# Designing a minibinder against the mini-chromosome maintenance complex-binding protein

Target, from Tetrapoda and possibly a single domain of the protein: MGALLTASLPSLLNKFRVYIGLLRLLDYSISEEITKAVEDDFVDMRKNDPQSITADDLHRLLVVARLLSLSAGQKTLSRERWQRAKELELQRNNRLQEQKYINGNEL

Starting binder, 63 residues: SMSLLERLKNMIEYLEENPEDFGADWAEVAKDQLEDMEITGEPDEDYLEVLFNAFEAKKKEIN

Predicted structure:
């Protein structure tokens, strides 16, 4: 169903704000400055490829970013950790897409 | 020694038994790594290092 792949930008940002509120229950926070940087990145990702990011992709990026922060003993999200999360997920997605192409050709 | 697959399965089991400490989203990300391995045929060592390091860091904080 195409709706999940093309979730609207306002709906996506709303889910992000709900998630940020829930993080405070886990002794973890994202500053207003970093929140804006994350939102700007989502807007840019959607501009470059309107079907490139779903709500599930957004949620996964934020979970990975939190895991990276916790690995470093931090209870907040830094710009460096956010950039690393994006890079890690891009590498994961590239690995999966490459393998799916290989598997499809062999079937 | 314990394989990456065995370590991952053990981590997932711990996460599911301790949902109040970690949250369901950690288990979801970890389980996606099992599914990734089924697709690719091999573990993603860099990604698993991140998960294992975060898991151990959080366990130390709790204990």
């Amino acid at each position: 169903m195409g709706a999940l792949l093309t979730a609207s930008l306002p709906s996506l940002l709303n889910k992000f704000r709900v998630y940020i509120g829930l993080l405070r229950l886990l002794d973890y926070s994202i500053s207003e400055e970093i929140t804006k940087a994350v939102e700007d990145d989502f807007v840019d990702m959607r501009k470059n490829d309107p079907q490139s990011i779903t709500a599930d992709d957004l949620h996964r990026l934020l979970v990975v970013a939190r895991l990276l922060s916790l690995s470093a003993g931090q209870k907040t999200l830094s710009r460096e950790r956010w950039q690393r999360a994006k890079e890690l997920e891009l590498q994961r997605n590239n690995r999966l897409q490459e393998q799916k192409y290989i598997n499809g050709n062999e079937l | 020694s314990m394989s990456l697959l065995e370590r991952l399965k053990n981590m997932i089991e711990y996460l599911e038994e301790n949902p109040e400490d970690f949250g369901a989203d950690w288990a979801e990300v970890a389980k996606d790594q099992l599914e990734d391995m089924e697709i690719t045929g091999e573990p993603d060592e860099d990604y698993l290092e991140v998960l294992f390091n975060a898991f151990e860091a959080k366990k130390k904080e709790i204990n």

The target site is mostly helical. It combines a hydrophobic patch (V63, L67, L68, L70) with a more charged stretch (R60, E89, R92, R95), and the binder faces it with helices 2 and 3 and the loop between them. All structures here are generated by modelling, and their effects on binding are predicted rather than measured.

Each candidate makes replacements in the template, meaning the best binder so far.

## Helices 2 and 3

Q: In binder helix 2, E28 has no steady contact, while I39 rests on target L96, Q99 and K100. How do E28A and I39N together change binding?

A: They sharply erode predicted binding, and the candidate has no reliable placement on the target. Polar asparagine may suit L96 poorly, but the two effects cannot be separated.

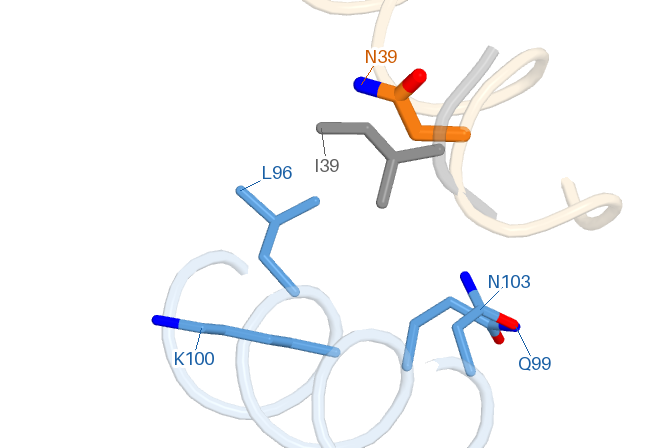
I39N beside target L96, Q99, K100 and N103, with the old side chain gray, the new one orange and target residues blue. Dashes in these pictures mark polar contacts in a single prediction; the discussion ignores those that don't recur across predictions.

Q: In binder helix 3, A54 touches target L67, and its backbone hydrogen-bonds to target S71. What is the effect of A54V with E28S, at the non-contacting helix 2 position?

A: Unfavourable: modelled binding suffers. Binder S28 makes no steady contact, and V54 touches target L67 and S71 without the hydrogen bond. Branched valine may fit this helical position less well than alanine.

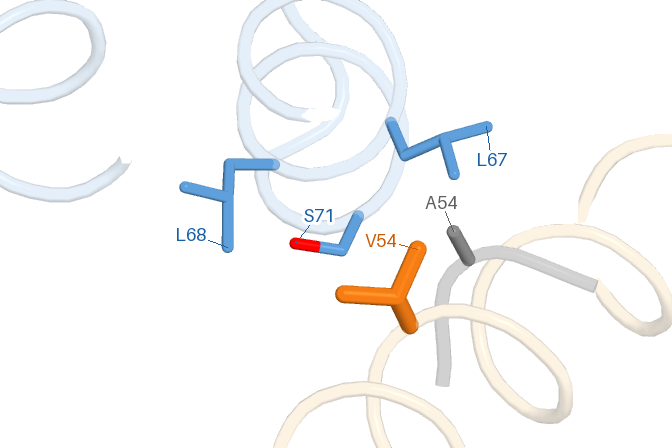
A54V with target L67, L68 and S71.

Q: Binder K58, late in helix 3, has no regular partner on the target. Does K58R improve or worsen binding?

A: It improves predicted binding, and this candidate becomes the template. The arginine has no steady partner either, though binder F22 gains a backbone hydrogen bond to target R66. Any benefit seems indirect.

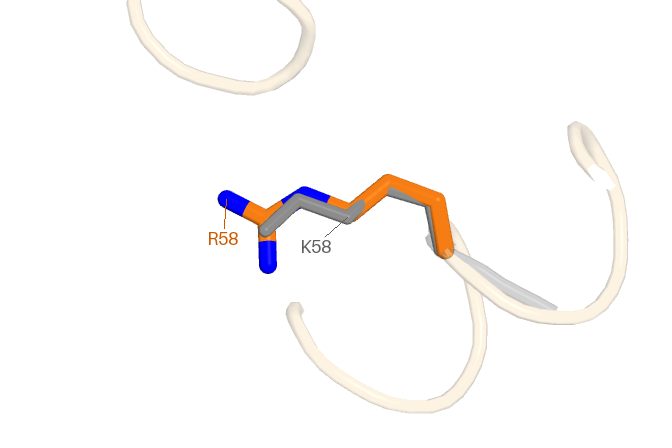
K58R, with no target residue near enough to draw.

Q: Binder A30, in helix 2, also lacks a steady target contact. How does A30S change binding?

A: It greatly erodes computed binding, leaving the binder's position uncertain. The contacts do not explain this. Serine favours helices less than alanine does, which might matter in this template.

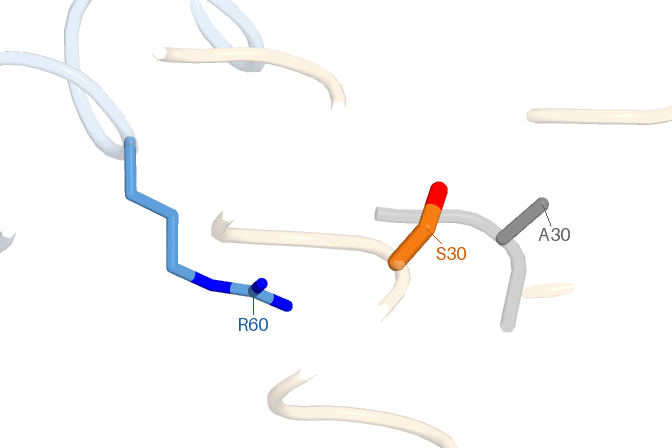
A30S laid onto the earlier design's pose, with target R60.

## Along the target's arginines

Q: In binder helix 2, D36 forms a salt bridge with target R92 and touches target L96, while D46 in helix 3 has no steady contact. What is the effect of D36H with D46Q?

A: Strongly unfavourable: predicted binding falls a long way. H36 still touches both residues and hydrogen-bonds to the backbone of target R92, while Q46 grazes target R84, L88 and Q91. The salt bridge is gone, as is the hydrogen bond from binder Y47 to target R60. Removing two acids beside an arginine-rich surface is a plausible cause.

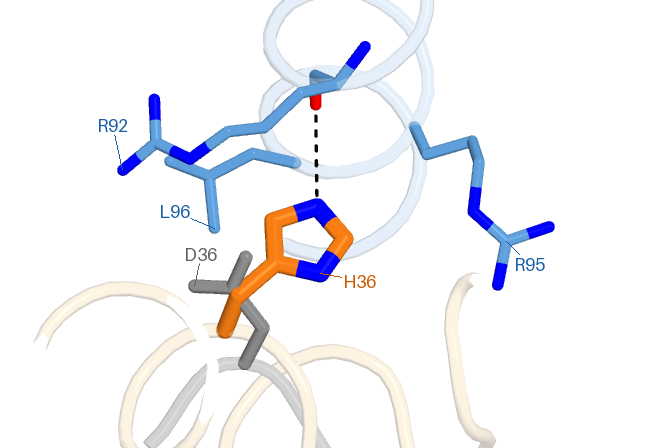
D36H with target R92, R95 and L96.

Q: Binder Q33, in helix 2, brushes target R92, and the loop residue D44 lies against target R95 in a salt bridge. Do Q33S and D44T improve or worsen binding?

A: They worsen predicted binding severely, and no dependable arrangement emerges. Threonine cannot supply the charge that pairs with target R95, although Q33S may share the blame.

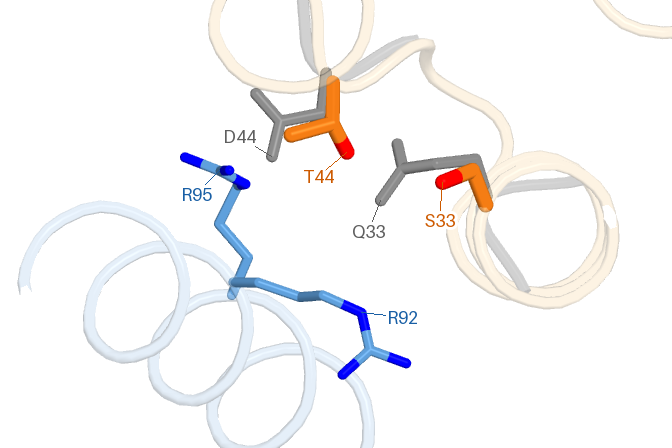
D44T and Q33S with target R92 and R95.

Q: The binder's loop residue E42 now only skims target R95, and A54 in helix 3 sits on target L67. How do E42D and A54F change binding?

A: They erode modelled binding, despite new contacts. D42 makes a salt bridge and a backbone hydrogen bond with target R95, and F54 lies on target L68 and S71. However, binder F22, D25 and W26 lose links to target R66, Y19 and L70, respectively. The bulky ring may unseat that end of the interface.

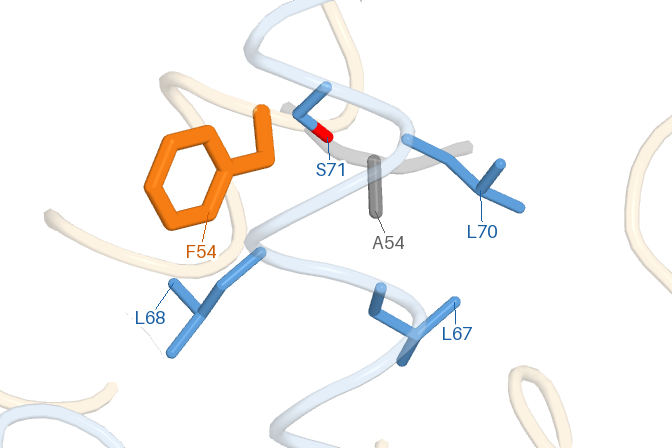
A54F with target L67, L68, L70 and S71.

Q: In binder helix 2, D32 forms a salt bridge with target R60, and I39 covers target L96 and Q99. What is the effect of D32H with I39N?

A: Unfavourable: binding is expected to weaken. H32 only grazes target R60 and R92, N39 scarcely reaches target Q99, and binder Y47 loses its hydrogen bond to target R60. Giving up either the charge pair or the hydrophobic contact could account for this.

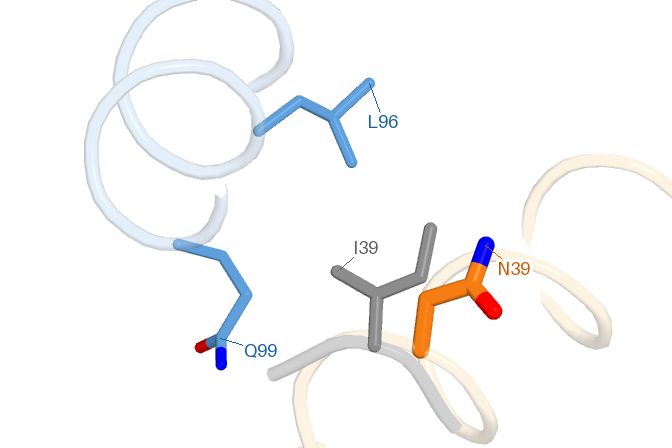
I39N with target L96 and Q99.

## The aromatic contacts and their surroundings

Q: Binder W26, in helix 2, lies across target L67 and L70. Does W26L improve or worsen binding?

A: Neither; the prediction looks about neutral, and the template stays. The new leucine keeps target L67, which binder V29 now also reaches in place of target V63. The hydrogen bonds from binder F22 and D25 to target R66 and Y19 disappear. A smaller hydrophobic side chain appears adequate here.

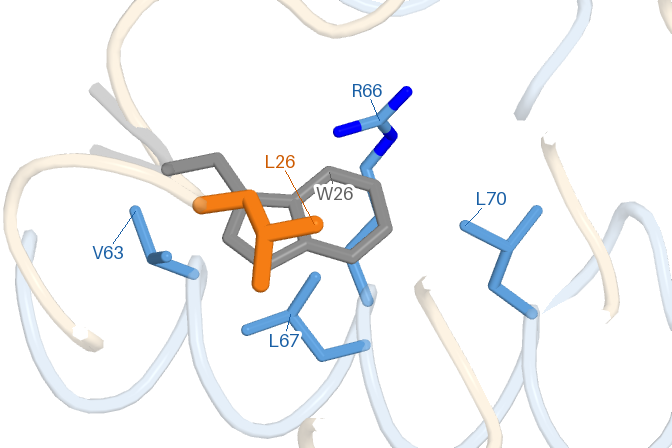
W26L with target V63, R66, L67 and L70.

Q: E42 and P43, in the loop between binder helices 2 and 3, each touch target R95 only lightly. How do E42Y and P43I change binding?

A: They heavily erode predicted binding, and the modelling finds no convincing fit. The loop loses an acid and a rigid proline, which may help present binder D44 to target R95.

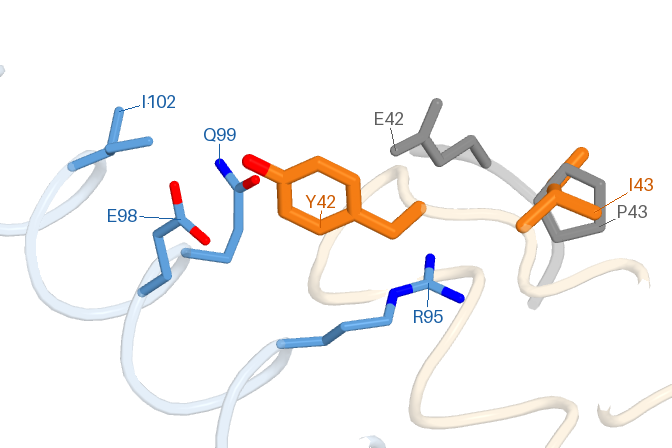
E42Y and P43I laid onto the earlier design's pose, with target R95, E98, Q99 and I102.

Q: Binder Y47, in helix 3, hydrogen-bonds to target R60 and E89 and nestles against target L88, E89 and R92. What is the effect of Y47D?

A: Very unfavourable: computed binding drops steeply, with no trustworthy placement. Aspartate is probably too short to replace the ring and its hydroxyl, and its charge may be repelled by target E89.

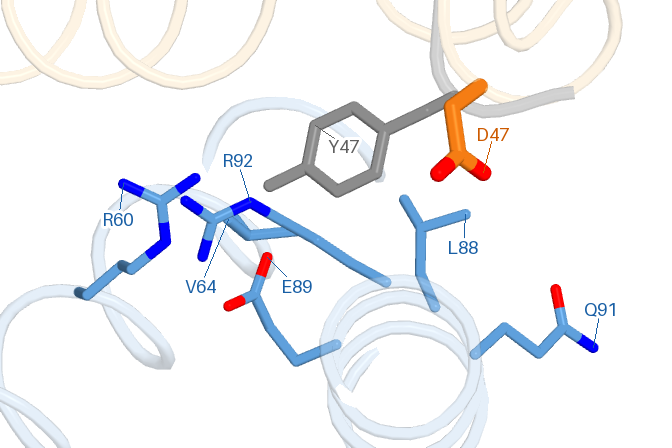
Y47D laid onto the earlier design's pose, with target R60, V64, L88, E89, Q91 and R92.

Q: Binder Q33, in helix 2, makes only glancing contact with target R92. Does Q33D improve or worsen binding?

A: It worsens predicted binding greatly. D33 forms salt bridges with target R60 and R92, but binder D32 loses R60 and binder I39 leaves target L96. The added acid seems to compete with its neighbour and disturb a better arrangement.

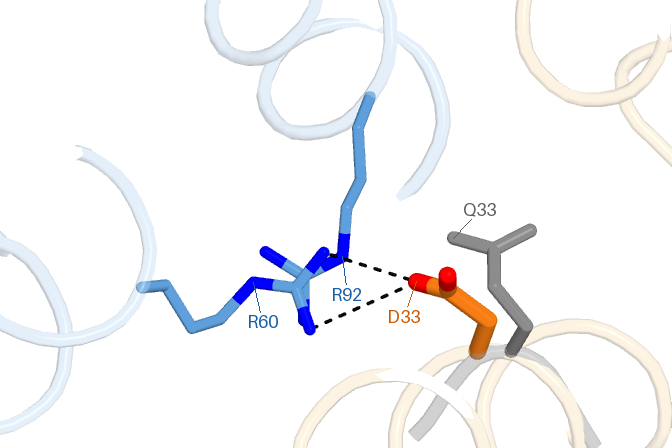
Q33D with target R60 and R92.

## The margins of the interface

Q: Neither L5 in binder helix 1 nor A30 in helix 2 has a steady target contact. How do L5K and A30S together change binding?

A: They boost predicted binding, and the template now carries both alongside K58R. Neither new residue makes a steady contact, but binder V50 gains one with target L67. Since A30S alone fares badly, L5K apparently offsets it or cooperates with it, perhaps through the binder's own fold. L5K is not tested alone.

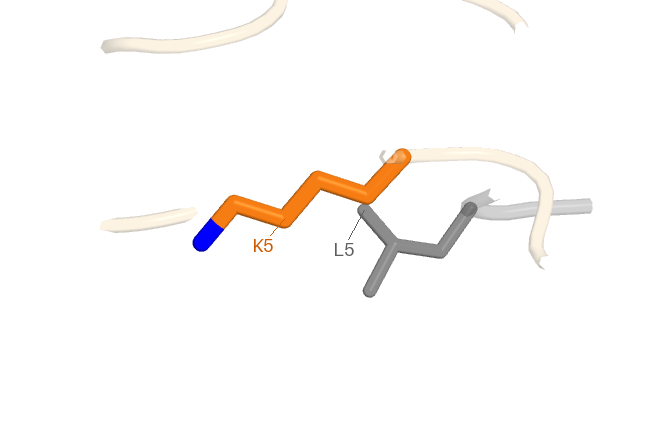
L5K, with no target residue within drawing range.

Q: The binder's loop residue D44 pairs with target R95, and R58 in helix 3 now lies near the like-charged target R66. What is the effect of D44A with R58I?

A: Strongly unfavourable: modelled binding suffers badly, and the binder shifts position. A44 hardly touches target R95, I58 settles on target G21 and L25, and binder F22 and D25 lose their hydrogen bonds to target R66 and Y19. Losing the salt bridge may loosen one end while isoleucine draws the other elsewhere.

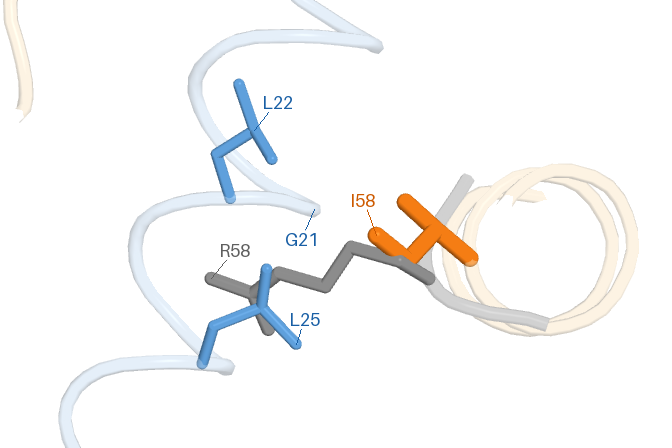
R58I with target G21, L22 and L25, the old binder laid onto the new pose.

Q: E20, in the binder loop before helix 2, brushes target L26, and binder R58 remains near target R66. Do E20W and R58S improve or worsen binding?

A: They worsen predicted binding. W20 finds no steady partner, and S58 just reaches target L70. Binder D21 and F22 gain packing contacts, but the hydrogen bonds to target R66 and Y19 are lost. Removing the like charge evidently does not make up for the other changes.

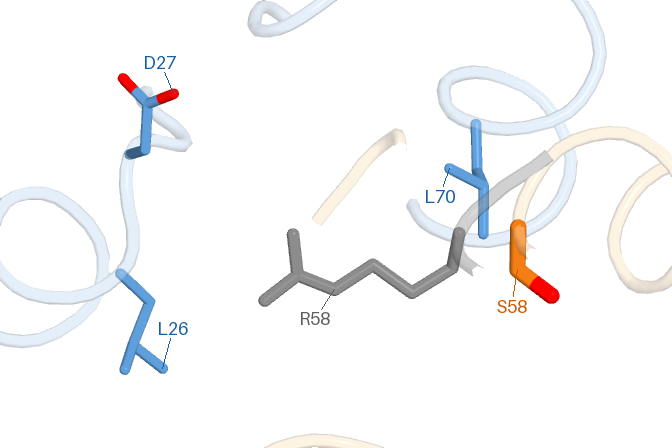
R58S with target L26, D27 and L70.

Q: G23, also in the binder loop before helix 2, skims target L26. How does G23P change binding?

A: It leaves predicted binding about as it is, so the template stays. P23 sits against target L26, and binder Y47 and A57 gain contacts with target V64 and L70. Lost hydrogen bonds to target R66 and Y19, and binder V29 parting from target R60, may cancel those gains.

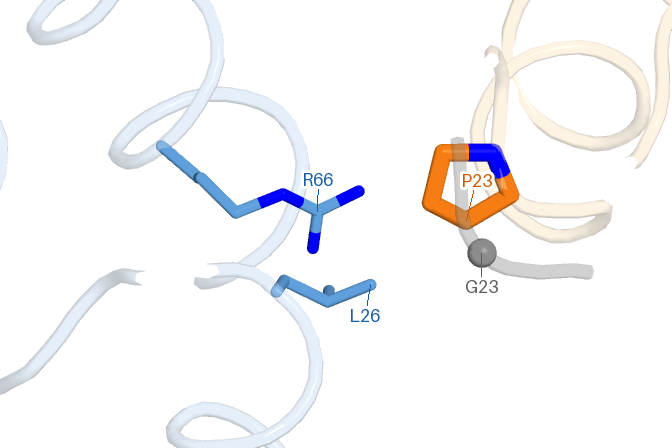
G23P with target L26 and R66.

## The whole interface

The best design carries L5K, A30S and K58R. Its predicted binding is far better than the starting binder's, and its interface is modelled with confidence.

Final binder: SMSLKERLKNMIEYLEENPEDFGADWAEVSKDQLEDMEITGEPDEDYLEVLFNAFEARKKEIN

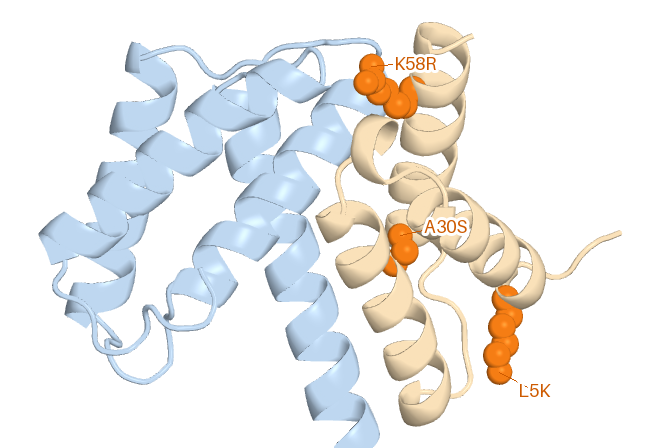
The final complex, with the target pale blue, the binder pale orange and side chains that differ from the start as orange spheres.

The predictions favour three binder acids facing target arginines: D32 with R60, D36 with R92 and D44 with R95. Every candidate that removes one fares worse, though always with a second replacement present. The clearest single case is for tyrosine at binder position 47, whose ring lies against target L88 while it hydrogen-bonds to target R60 and E89.

The target's hydrophobic patch appears to suit nonpolar binder residues: tryptophan or leucine at 26, valine at 29 and 50, and a small alanine at 54. Binder I39 provides similar cover for target L96. At the margins, the predictions favour arginine at binder position 58 and K5 paired with S30, for reasons the contacts leave unclear.

They disfavour an extra acid at binder position 33, aspartate at 47 and A30S on its own. On evidence from paired replacements only, they also argue against asparagine at 39, larger side chains at 54 and bulky replacements at 42 and 43.